# Reading a minibinder interface with a PqiC family protein

The target is a PqiC family protein from the bacterium Asaia, and the sequence shown may represent a single domain.

Target sequence: MKILLSLRSHRAMRRPVAVAALSLLAMTGLSACGSDPTLYSIAPVPGVAQQGGPVVVEVRTPVVTASLDRDEIVRQDKDYKLGIAKGNAWSEGIGDMIGRVLTQDLAQRLPGTTVFAQNDAVSTKPLAFVELTVTAFNADQQGNASLVGSLSVHGEKSGIGPNLTIPVQLQTHLENKQANTLVAGLSTLTGQLADLAAQKIRALPVLPVLPATP

The site consists mostly of two loop regions, one rich in glycine and the other a proline-rich, hydrophobic stretch near the C terminus. A minibinder of 67 residues faces them with two helices.

Starting binder sequence: SMEEVIEVIMKTMKMIPETRMKIMKKMMQNQGGDQELSQEIMYLKQFLPDLMERLMEAMEMLKQLMQ

In silico complex, binder last:
């Protein structure tokens, strides 16, 4: 009877050590979870500002090909391969990101014009539209940043020319293969696209605007 | 203001013959059936009745402001 009480005490002391060891293993296992990627967004790049064209412009959300429509930053590799820049990702969907930054770049180039993205909380009826399809938004095999797609800029009554799309092929040299350098290059190309879109907007005919009725 | 409405009338009246001239010039340039020129011509042809409608709207607004 006295020996059984001693054995029970030793069993109770062993449980705290086992719990501590399991807790350490759980903590090390949690630490072994993957690290979060570095998030990137393109940024606005200023261009030549000049007034002209319709004064209310909507930038519709760009259509992006499925191979680009992902969180990972895609690169063109050799032999028709697409690579992923490991440890780096886009901060938002590529279509939404390009649309937002193109809106900012275009607004800067068109002083006195209201430029807004599709889905912005704006009740003003657009007088012109910018539509973009993107088929490349990456580093190419030659080590350049590349923006490839098609652009359409039109007024309120567009639907009469389904083939008025302008091919876009923009490239800029990259100093190295780092992700931040690629993102800066793509930001520059988005600015160049905004220059072209602004030029097309300024060329649109404009109806004179009546003052609001009292 | 009445001044703003008058400015719209004057601008719209000027734009109508300018738009007709632009259509004519682009039609002369489009002897080869260029798709981009055809689109621009079609767009301008649709813009012309919108100018005429805006002129009529502005003239009606001026008439109401003069009462």
């Amino acid at each position: 009877m006295k020996i059984l009480l001693s054995l029970r005490s030793h069993r109770a002391m062993r449980r705290p050590v086992a719990v501590a060891a399991l807790s350490l293993l759980a903590m090390t296992g949690l630490s072994a979870c993957g690290s979060d990627p570095t998030l990137y967004s393109i940024a606005p790049v200023p261009g030549v500002a000049q007034q002209g064209g319709p004064v209310v412009v909507e930038v519709r959300t760009p259509v992006v090909t499925a191979s680009l429509d992902r969180d990972e930053i895609v690169r063109q590799d050799k032999d028709y391969k697409l690579g992923i820049a490991k440890g780096n990702a886009w901060s938002e969907g590529i279509g939404d990101m390009i649309g937002r930054v193109l809106t900012q770049d275009l607004a800067q180039r068109l002083p006195g014009t209201t430029v807004f993205a599709q889905n912005d909380a704006v009740s003003t009826k657009p007088l012109a539209f910018v539509e973009l399809t993107v088929t490349a938004f990456n580093a190419d095999q030659q080590g350049n940043a590349s923006l490839v797609g098609s652009l359409s800029v039109h007024g309120e009554k567009s639907g009469i020319g389904p083939n008025l799309t302008i091919p876009v092929q923009l490239q800029t040299h990259l100093e190295n293969k780092q992700a931040n350098t690629l993102v800066a290059g793509l930001s520059t190309l988005t600015g160049q696209l905004a220059d072209l879109a602004a030029q097309k907007i300024r060329a649109l005919p404009v109806l004179p605007v009546l003052p609001a009725t009292p | 203001s009445m001044e703003e409405v008058i400015e719209v009338i004057m601008k719209t009246m000027k734009m109508i013959p300018e738009t007709r001239m632009k259509i004519m010039k682009k039609m002369m340039q489009n002897q080869g059936g260029d798709q981009e020129l055809s689109q621009e011509i079609m767009y301008l042809k649709q813009f012309l009745p919108d100018l005429m409608e805006r002129l009529m709207e502005a003239m009606e607004m001026l008439k109401q402001l003069m009462q």

On the target, the site runs roughly from His154 to Thr165 and from Lys200 to Thr213. Every residue discussed with a number of 67 or lower belongs to the binder. All structures and outcomes here come from computed predictions of the interface, not from measurements. Each variant is built on the current lead, the best design so far, and compared with it.

## Variant 1: p.Met42Tyr/p.Glu57Ser

Q: What happens when the binder's second helix takes a tyrosine at 42 and a serine at 57?

A: The pair is predicted to be neutral, and the starting design remains the current lead. Met42 rests against target Ile160, whereas Tyr42 hydrogen bonds to that residue's backbone and touches Gly161. Position 57 only grazes target Leu210 either way. Binder Tyr43 loses contact with Pro205, which may offset the new bond.

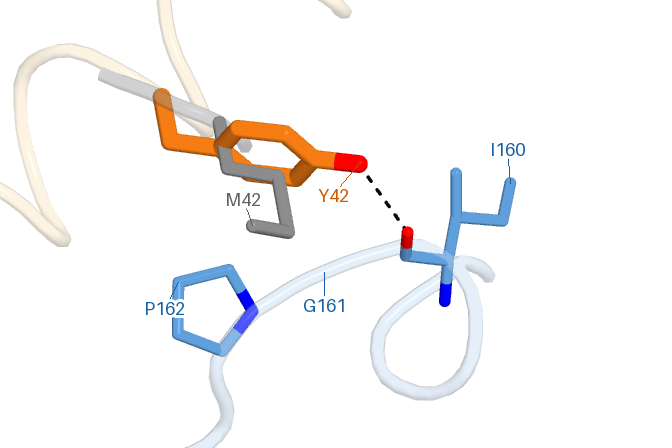
The p.Met42Tyr substitution, with the old side chain gray, the new one orange, and target Ile160, Gly161 and Pro162 blue. In every panel, a dashed line is a polar contact in that particular model; the description keeps to bonds found in a majority of the models.

## Variant 2: p.Val8Met/p.Phe47Leu

Q: How does the binder respond when Val8 becomes methionine and Phe47 becomes leucine?

A: This variant is predicted to be strongly deleterious. In the current lead, Val8 meets target Leu210 and Phe47 lies across Pro205, Val206 and Leu207. The variant cannot be placed reliably on the target, so its new contacts are unknown.

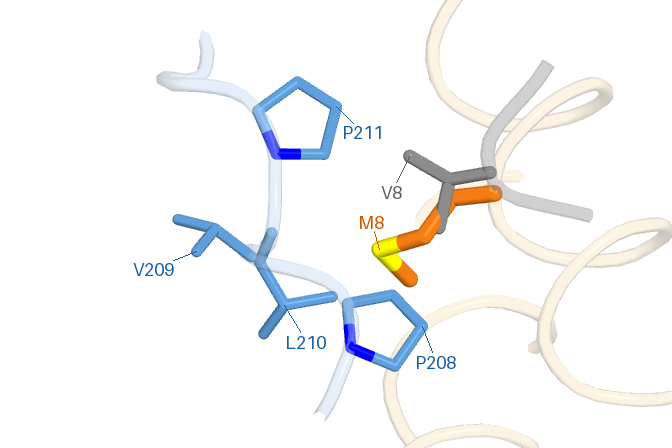
The p.Val8Met substitution beside target Pro208, Val209, Leu210 and Pro211.

## Variant 3: p.Phe47Leu/p.Glu57Asp

Q: What if leucine at 47 is paired with aspartate at 57?

A: The design comes out far behind in the prediction, again without a dependable pose. Glu57 has little contact to lose, which directs suspicion to the shared substitution. Leucine may be too small to replace the ring spanning target Pro205 to Leu207.

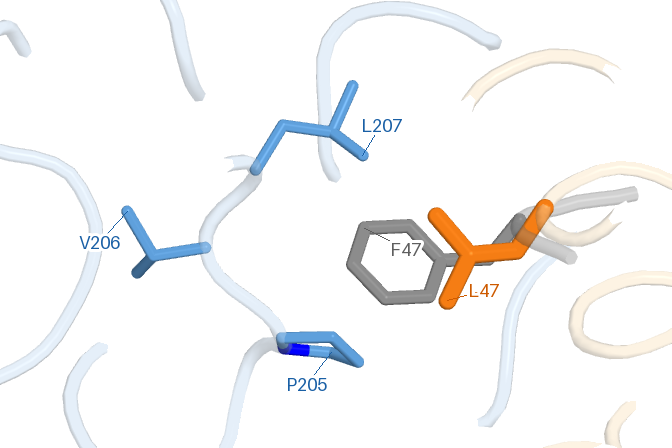
The p.Phe47Leu substitution beside target Pro205, Val206 and Leu207.

## Variant 4: p.Glu4Lys/p.Leu51Phe

Q: What follows from a lysine at 4 and a phenylalanine at 51?

A: The combination is computed to be unfavorable. Lys4 touches target Pro211 as glutamate does, while Phe51 keeps leucine's contact with Leu207 and adds Pro205. The first helix gains contacts, but binder Tyr43 loses Pro205 and Phe47 loses Leu207. The new ring may compete with its neighbors, or the charge reversal may carry the cost.

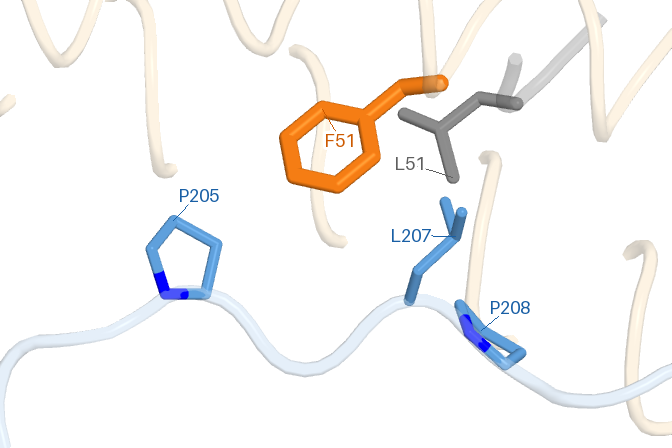
The p.Leu51Phe substitution with target Pro205, Leu207 and Pro208.

## Variant 5: p.Gln35Thr/p.Arg54Tyr

Q: How do threonine at 35 and tyrosine at 54 compare with glutamine and arginine?

A: The modelled interface deteriorates. Tyr54 preserves arginine's contacts with target Leu207 and Leu210 and its hydrogen bond to the Pro208 backbone, and even adds a bond to the Leu210 backbone. Thr35 gives up a faint contact with Asn163, and binder Leu51 leaves Leu207, although Val8 and Ala58 gain packing. These contacts do not readily explain the decline.

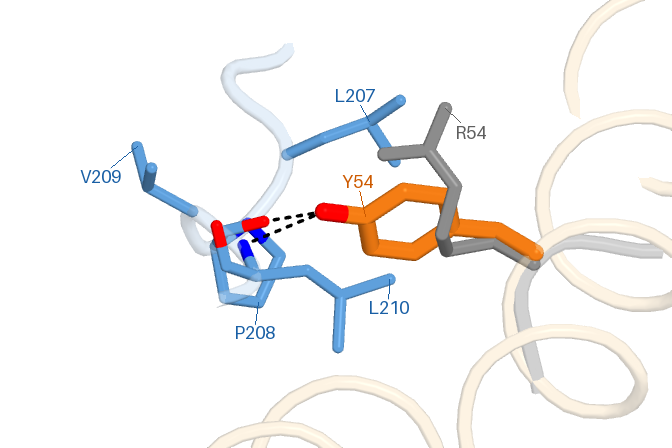
The p.Arg54Tyr substitution near target Leu207 to Leu210, with the old binder superimposed on the new pose.

## Variant 6: p.Tyr43Thr/p.Phe47Gln

Q: What happens when the rings at 43 and 47 give way to threonine and glutamine?

A: The change is predicted to diminish binding. Tyr43 ordinarily hydrogen bonds to the backbone of target Gly155 and joins Phe47 against Pro205. No trustworthy pose emerges for the variant, but smaller polar side chains plausibly cover this hydrophobic patch less well.

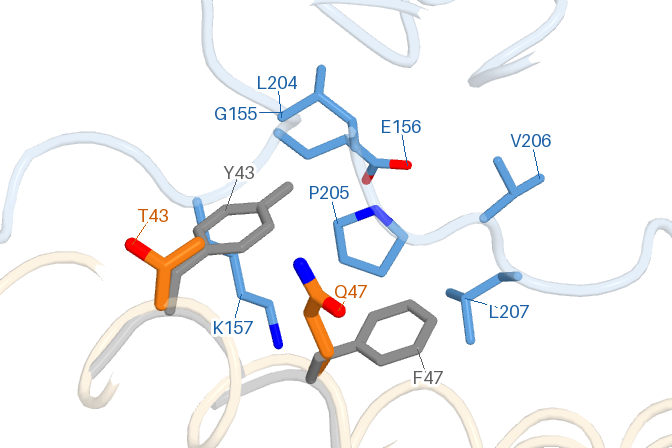
The p.Tyr43Thr/p.Phe47Gln variant superimposed on the earlier design's pose, with target Gly155 to Lys157 and Leu204 to Leu207.

## Variant 7: p.Phe47Tyr/p.Arg54Ile

Q: Where do tyrosine at 47 and isoleucine at 54 leave the design?

A: It comes out behind in the prediction. Tyr47 retains target Pro205 and Leu207 but loses Val206. Ile54 lies against Leu207, Pro208 and Leu210, yet its hydrocarbon side chain cannot supply arginine's hydrogen bond. Binder Lys11 also loses Pro208, while Glu57 gains Leu210. Either substitution could be responsible.

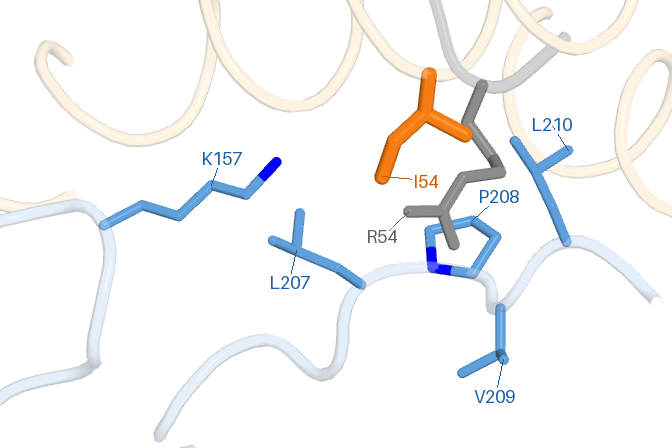
The p.Arg54Ile substitution with target Lys157 and Leu207 to Leu210.

## Variant 8: p.Met28Glu/p.Gln35Glu

Q: What do glutamates at 28 and 35 do?

A: Their computed effect is neutral, so the starting design is still the current lead. Met28 has no lasting contact with the target, Gln35 merely brushes Asn163, and neither glutamate finds a stable partner.

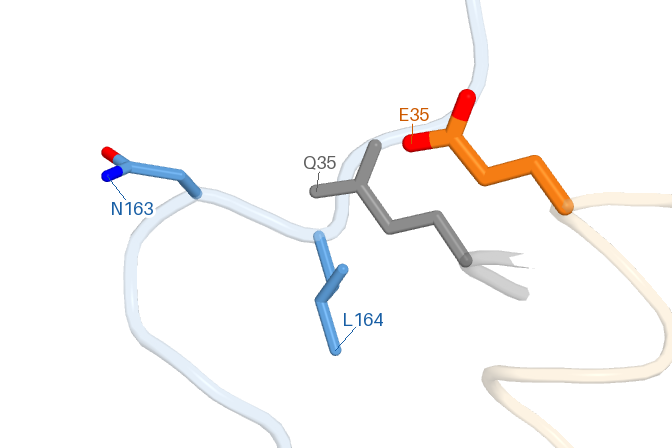
The p.Gln35Glu substitution with target Asn163 and Leu164.

## Variant 9: p.Val8Thr/p.Gln46Trp

Q: What comes of threonine at 8 together with tryptophan at 46?

A: The modelled interface improves, and this variant becomes the current lead. Thr8 exchanges valine's packing against target Leu210 for a hydrogen bond to the Val209 backbone. Where Gln46 touches Ile160, Trp46 spreads over Lys157, Gly161 and Pro162. Binder Glu57 also settles against Leu210. A broad ring probably suits a glycine-rich loop, whose backbone is easy to approach, although either substitution could supply the gain.

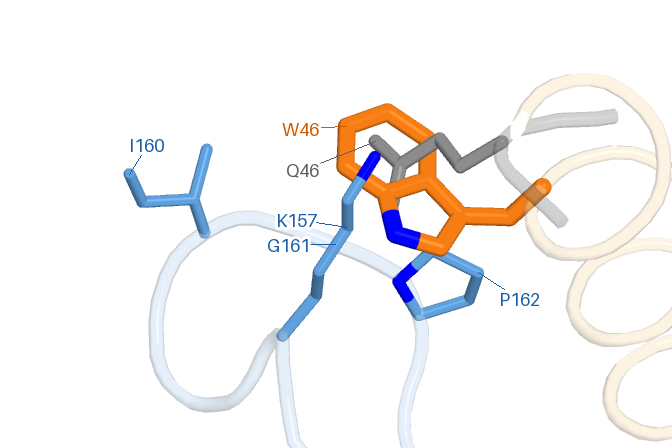
The p.Gln46Trp substitution with target Lys157, Ile160, Gly161 and Pro162.

## Variant 10: p.Glu4Ala/p.Leu51Phe

Q: How does phenylalanine at 51 fare alongside alanine at 4?

A: The pair comes out about level in the prediction and is not kept. Ala4 still touches target Pro211, Phe51 reaches beyond Leu207 to Pro205 and Pro208, and binder Trp46 gains a backbone hydrogen bond with Lys157. More contacts need not mean a better design. Both the partner substitution and the background differ from variant 4, so either could explain the milder result.

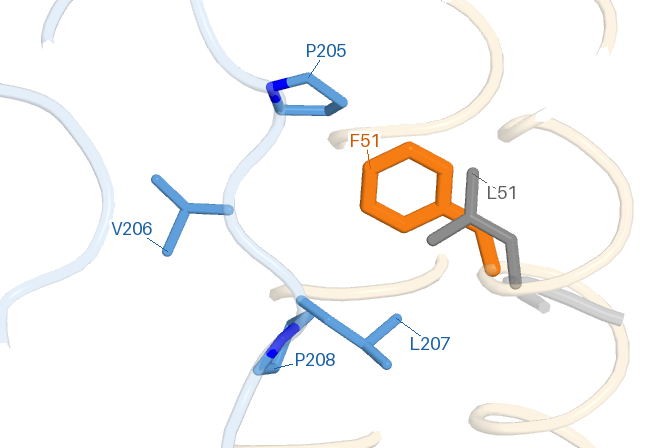
The p.Leu51Phe substitution beside target Pro205 to Pro208.

## Variant 11: p.Met15Gln/p.Ser38Glu

Q: What is the effect of glutamine at 15 and glutamate at 38?

A: Together they are predicted to boost binding, and both enter the current lead. Met15 leans on target Pro208, whereas Gln15 hydrogen bonds to the Val206 backbone. Position 38 has no persistent contact before or after, and binder Met61 loses Pro211. The new bond is a plausible, though unisolated, cause: even a hydrophobic loop has polar backbone groups that an amide can satisfy.

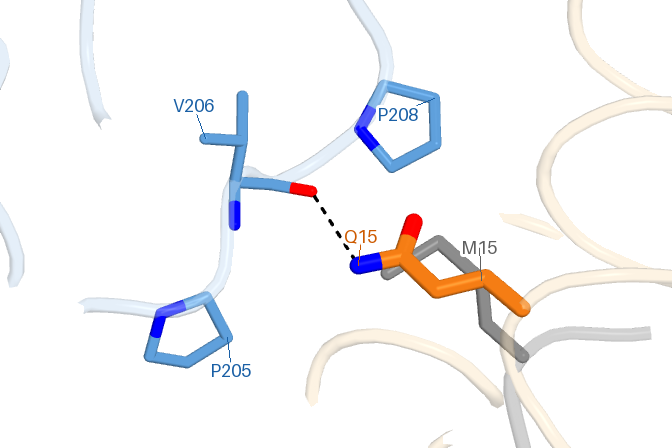
The p.Met15Gln substitution with target Pro205, Val206 and Pro208.

## Variant 12: p.Gln29Glu/p.Met42Glu

Q: What if Gln29 and Met42 both become glutamate?

A: The substitutions are predicted to be neutral, and the current lead stands. Position 29 stays out of regular contact. Met42, which now rests on target Pro162, gives way to a glutamate that only skims it, suggesting that this packing contributes little.

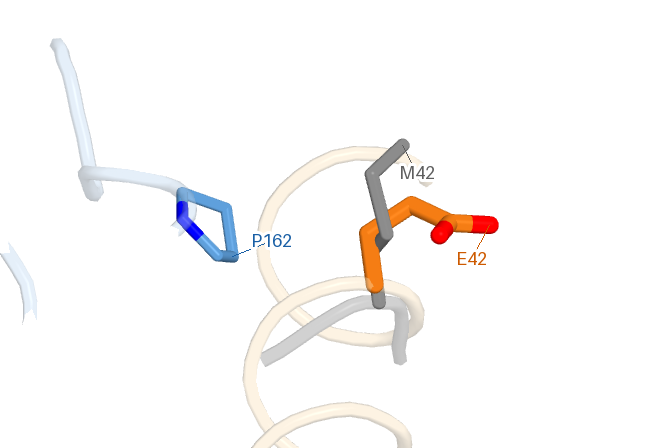
The p.Met42Glu substitution beside target Pro162.

## Variant 13: p.Lys25Glu/p.Pro49Lys

Q: How does the design respond to glutamate at 25 and lysine at 49?

A: This pair is computed to be favorable and is carried into the current lead. Neither position holds a contact with the target, before or after. Elsewhere, binder Gln15 gains Pro208, Gln39 gains Leu164 and Tyr43 gains Asn163, while Leu44 loses Pro205 and Asp50 loses its salt bridge to Lys157. Proline lacks the amide hydrogen that helices use for bonding, so replacing it may let the second helix sit differently. The altered charges could also matter.

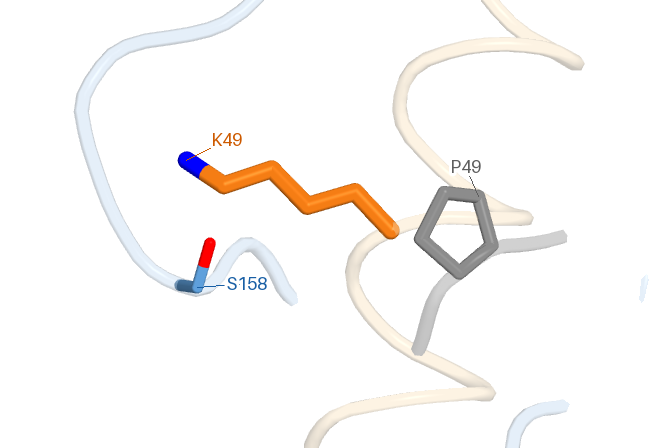
The p.Pro49Lys substitution with target Ser158.

## Variant 14: p.Phe47Tyr/p.Arg54Met

Q: What happens with tyrosine at 47 and methionine at 54?

A: The modelled interface deteriorates sharply. In the current lead, Phe47 covers target Pro205 to Leu207, while Arg54 forms a salt bridge with Glu156, bonds to the Pro208 backbone and lies along Leu207 and Leu210. The variant's placement is too uncertain to read. Methionine offers neither polar interaction, and tyrosine's hydroxyl may fit the hydrophobic patch poorly.

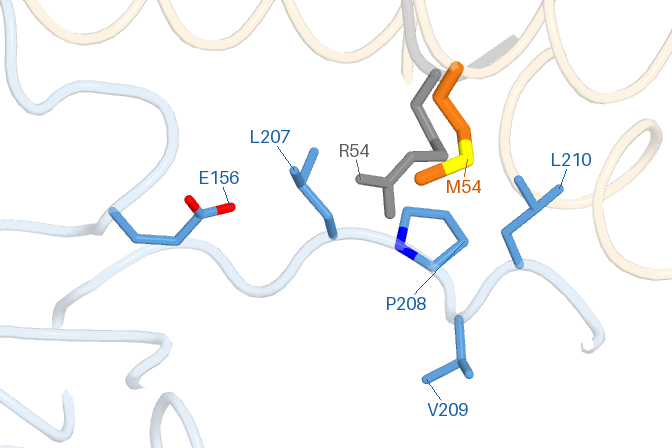
The p.Arg54Met substitution with target Glu156 and Leu207 to Leu210.

## Variant 15: p.Phe47Gln/p.Asp50Gln

Q: What do glutamines at 47 and 50 bring?

A: They are predicted to be strongly deleterious, leaving the current lead unchanged. Of phenylalanine's target contacts, Gln47 keeps only Pro205. Gln50 touches Leu207, abandoning aspartate's packing against Lys157 and Ser158 and its hydrogen bonds to Ser158. Binder Gln15 and Gln39 also lose their bonds to the target backbone. New contacts, including a salt bridge from binder Glu53 to Lys157, apparently cannot compensate.

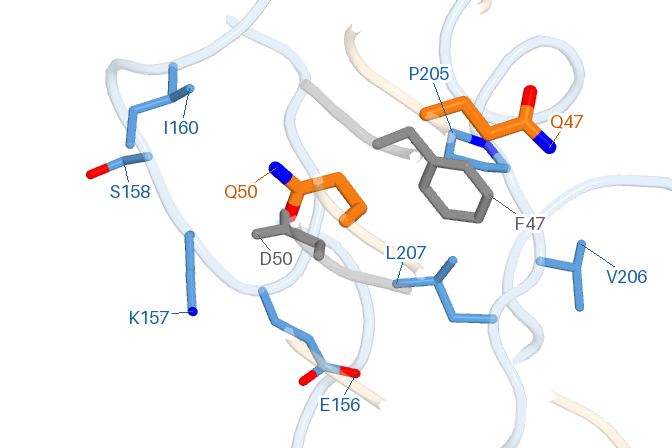
The p.Phe47Gln/p.Asp50Gln substitutions with target Glu156 to Ser158, Ile160 and Pro205 to Leu207.

## The resulting design

The best design overall is variant 13, which carries p.Val8Thr/p.Met15Gln/p.Lys25Glu/p.Ser38Glu/p.Gln46Trp/p.Pro49Lys. It comes out far ahead of the start in the prediction, with a confidently modelled interface.

Final binder sequence: SMEEVIETIMKTMKQIPETRMKIMEKMMQNQGGDQELEQEIMYLKWFLKDLMERLMEAMEMLKQLMQ

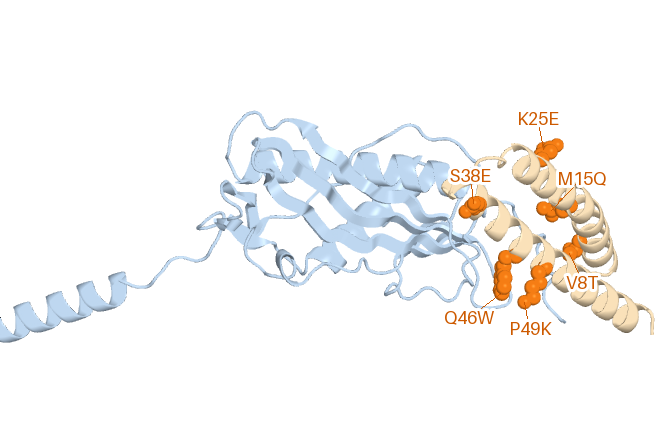
The whole final complex, with the target pale blue, the binder pale orange and side chains that differ from the start as orange spheres.

## What this target wants from a binder

The predictions favor hydrophobic packing combined with hydrogen bonds to the target's loop backbones. Along the proline-rich stretch, they favor phenylalanine at binder position 47 and arginine at 54, whose long side chain offers packing, hydrogen bonding and charge together. Every variant replacing either falls behind, although each carries a second substitution. Leucine suffices at 51, and polar Thr8 and Gln15 reach the backbone of target Val209 and Val206.

Around the glycine-rich loop, the favored design has a broad aromatic ring at 46, a tyrosine at 43 bonding to target Gly155, an aspartate at 50 bonding to Ser158 and a glutamine at 39 bonding to Thr165. A helix-compatible residue in place of proline at 49 may support this arrangement, while positions 28, 29 and 42 appear tolerant.

The predictions argue against smaller or more polar side chains at 47, uncharged replacements at 54, and giving up Tyr43 or Asp50 along with Phe47. They also offer no reward for extra bulk at 51, even when it touches more of the target.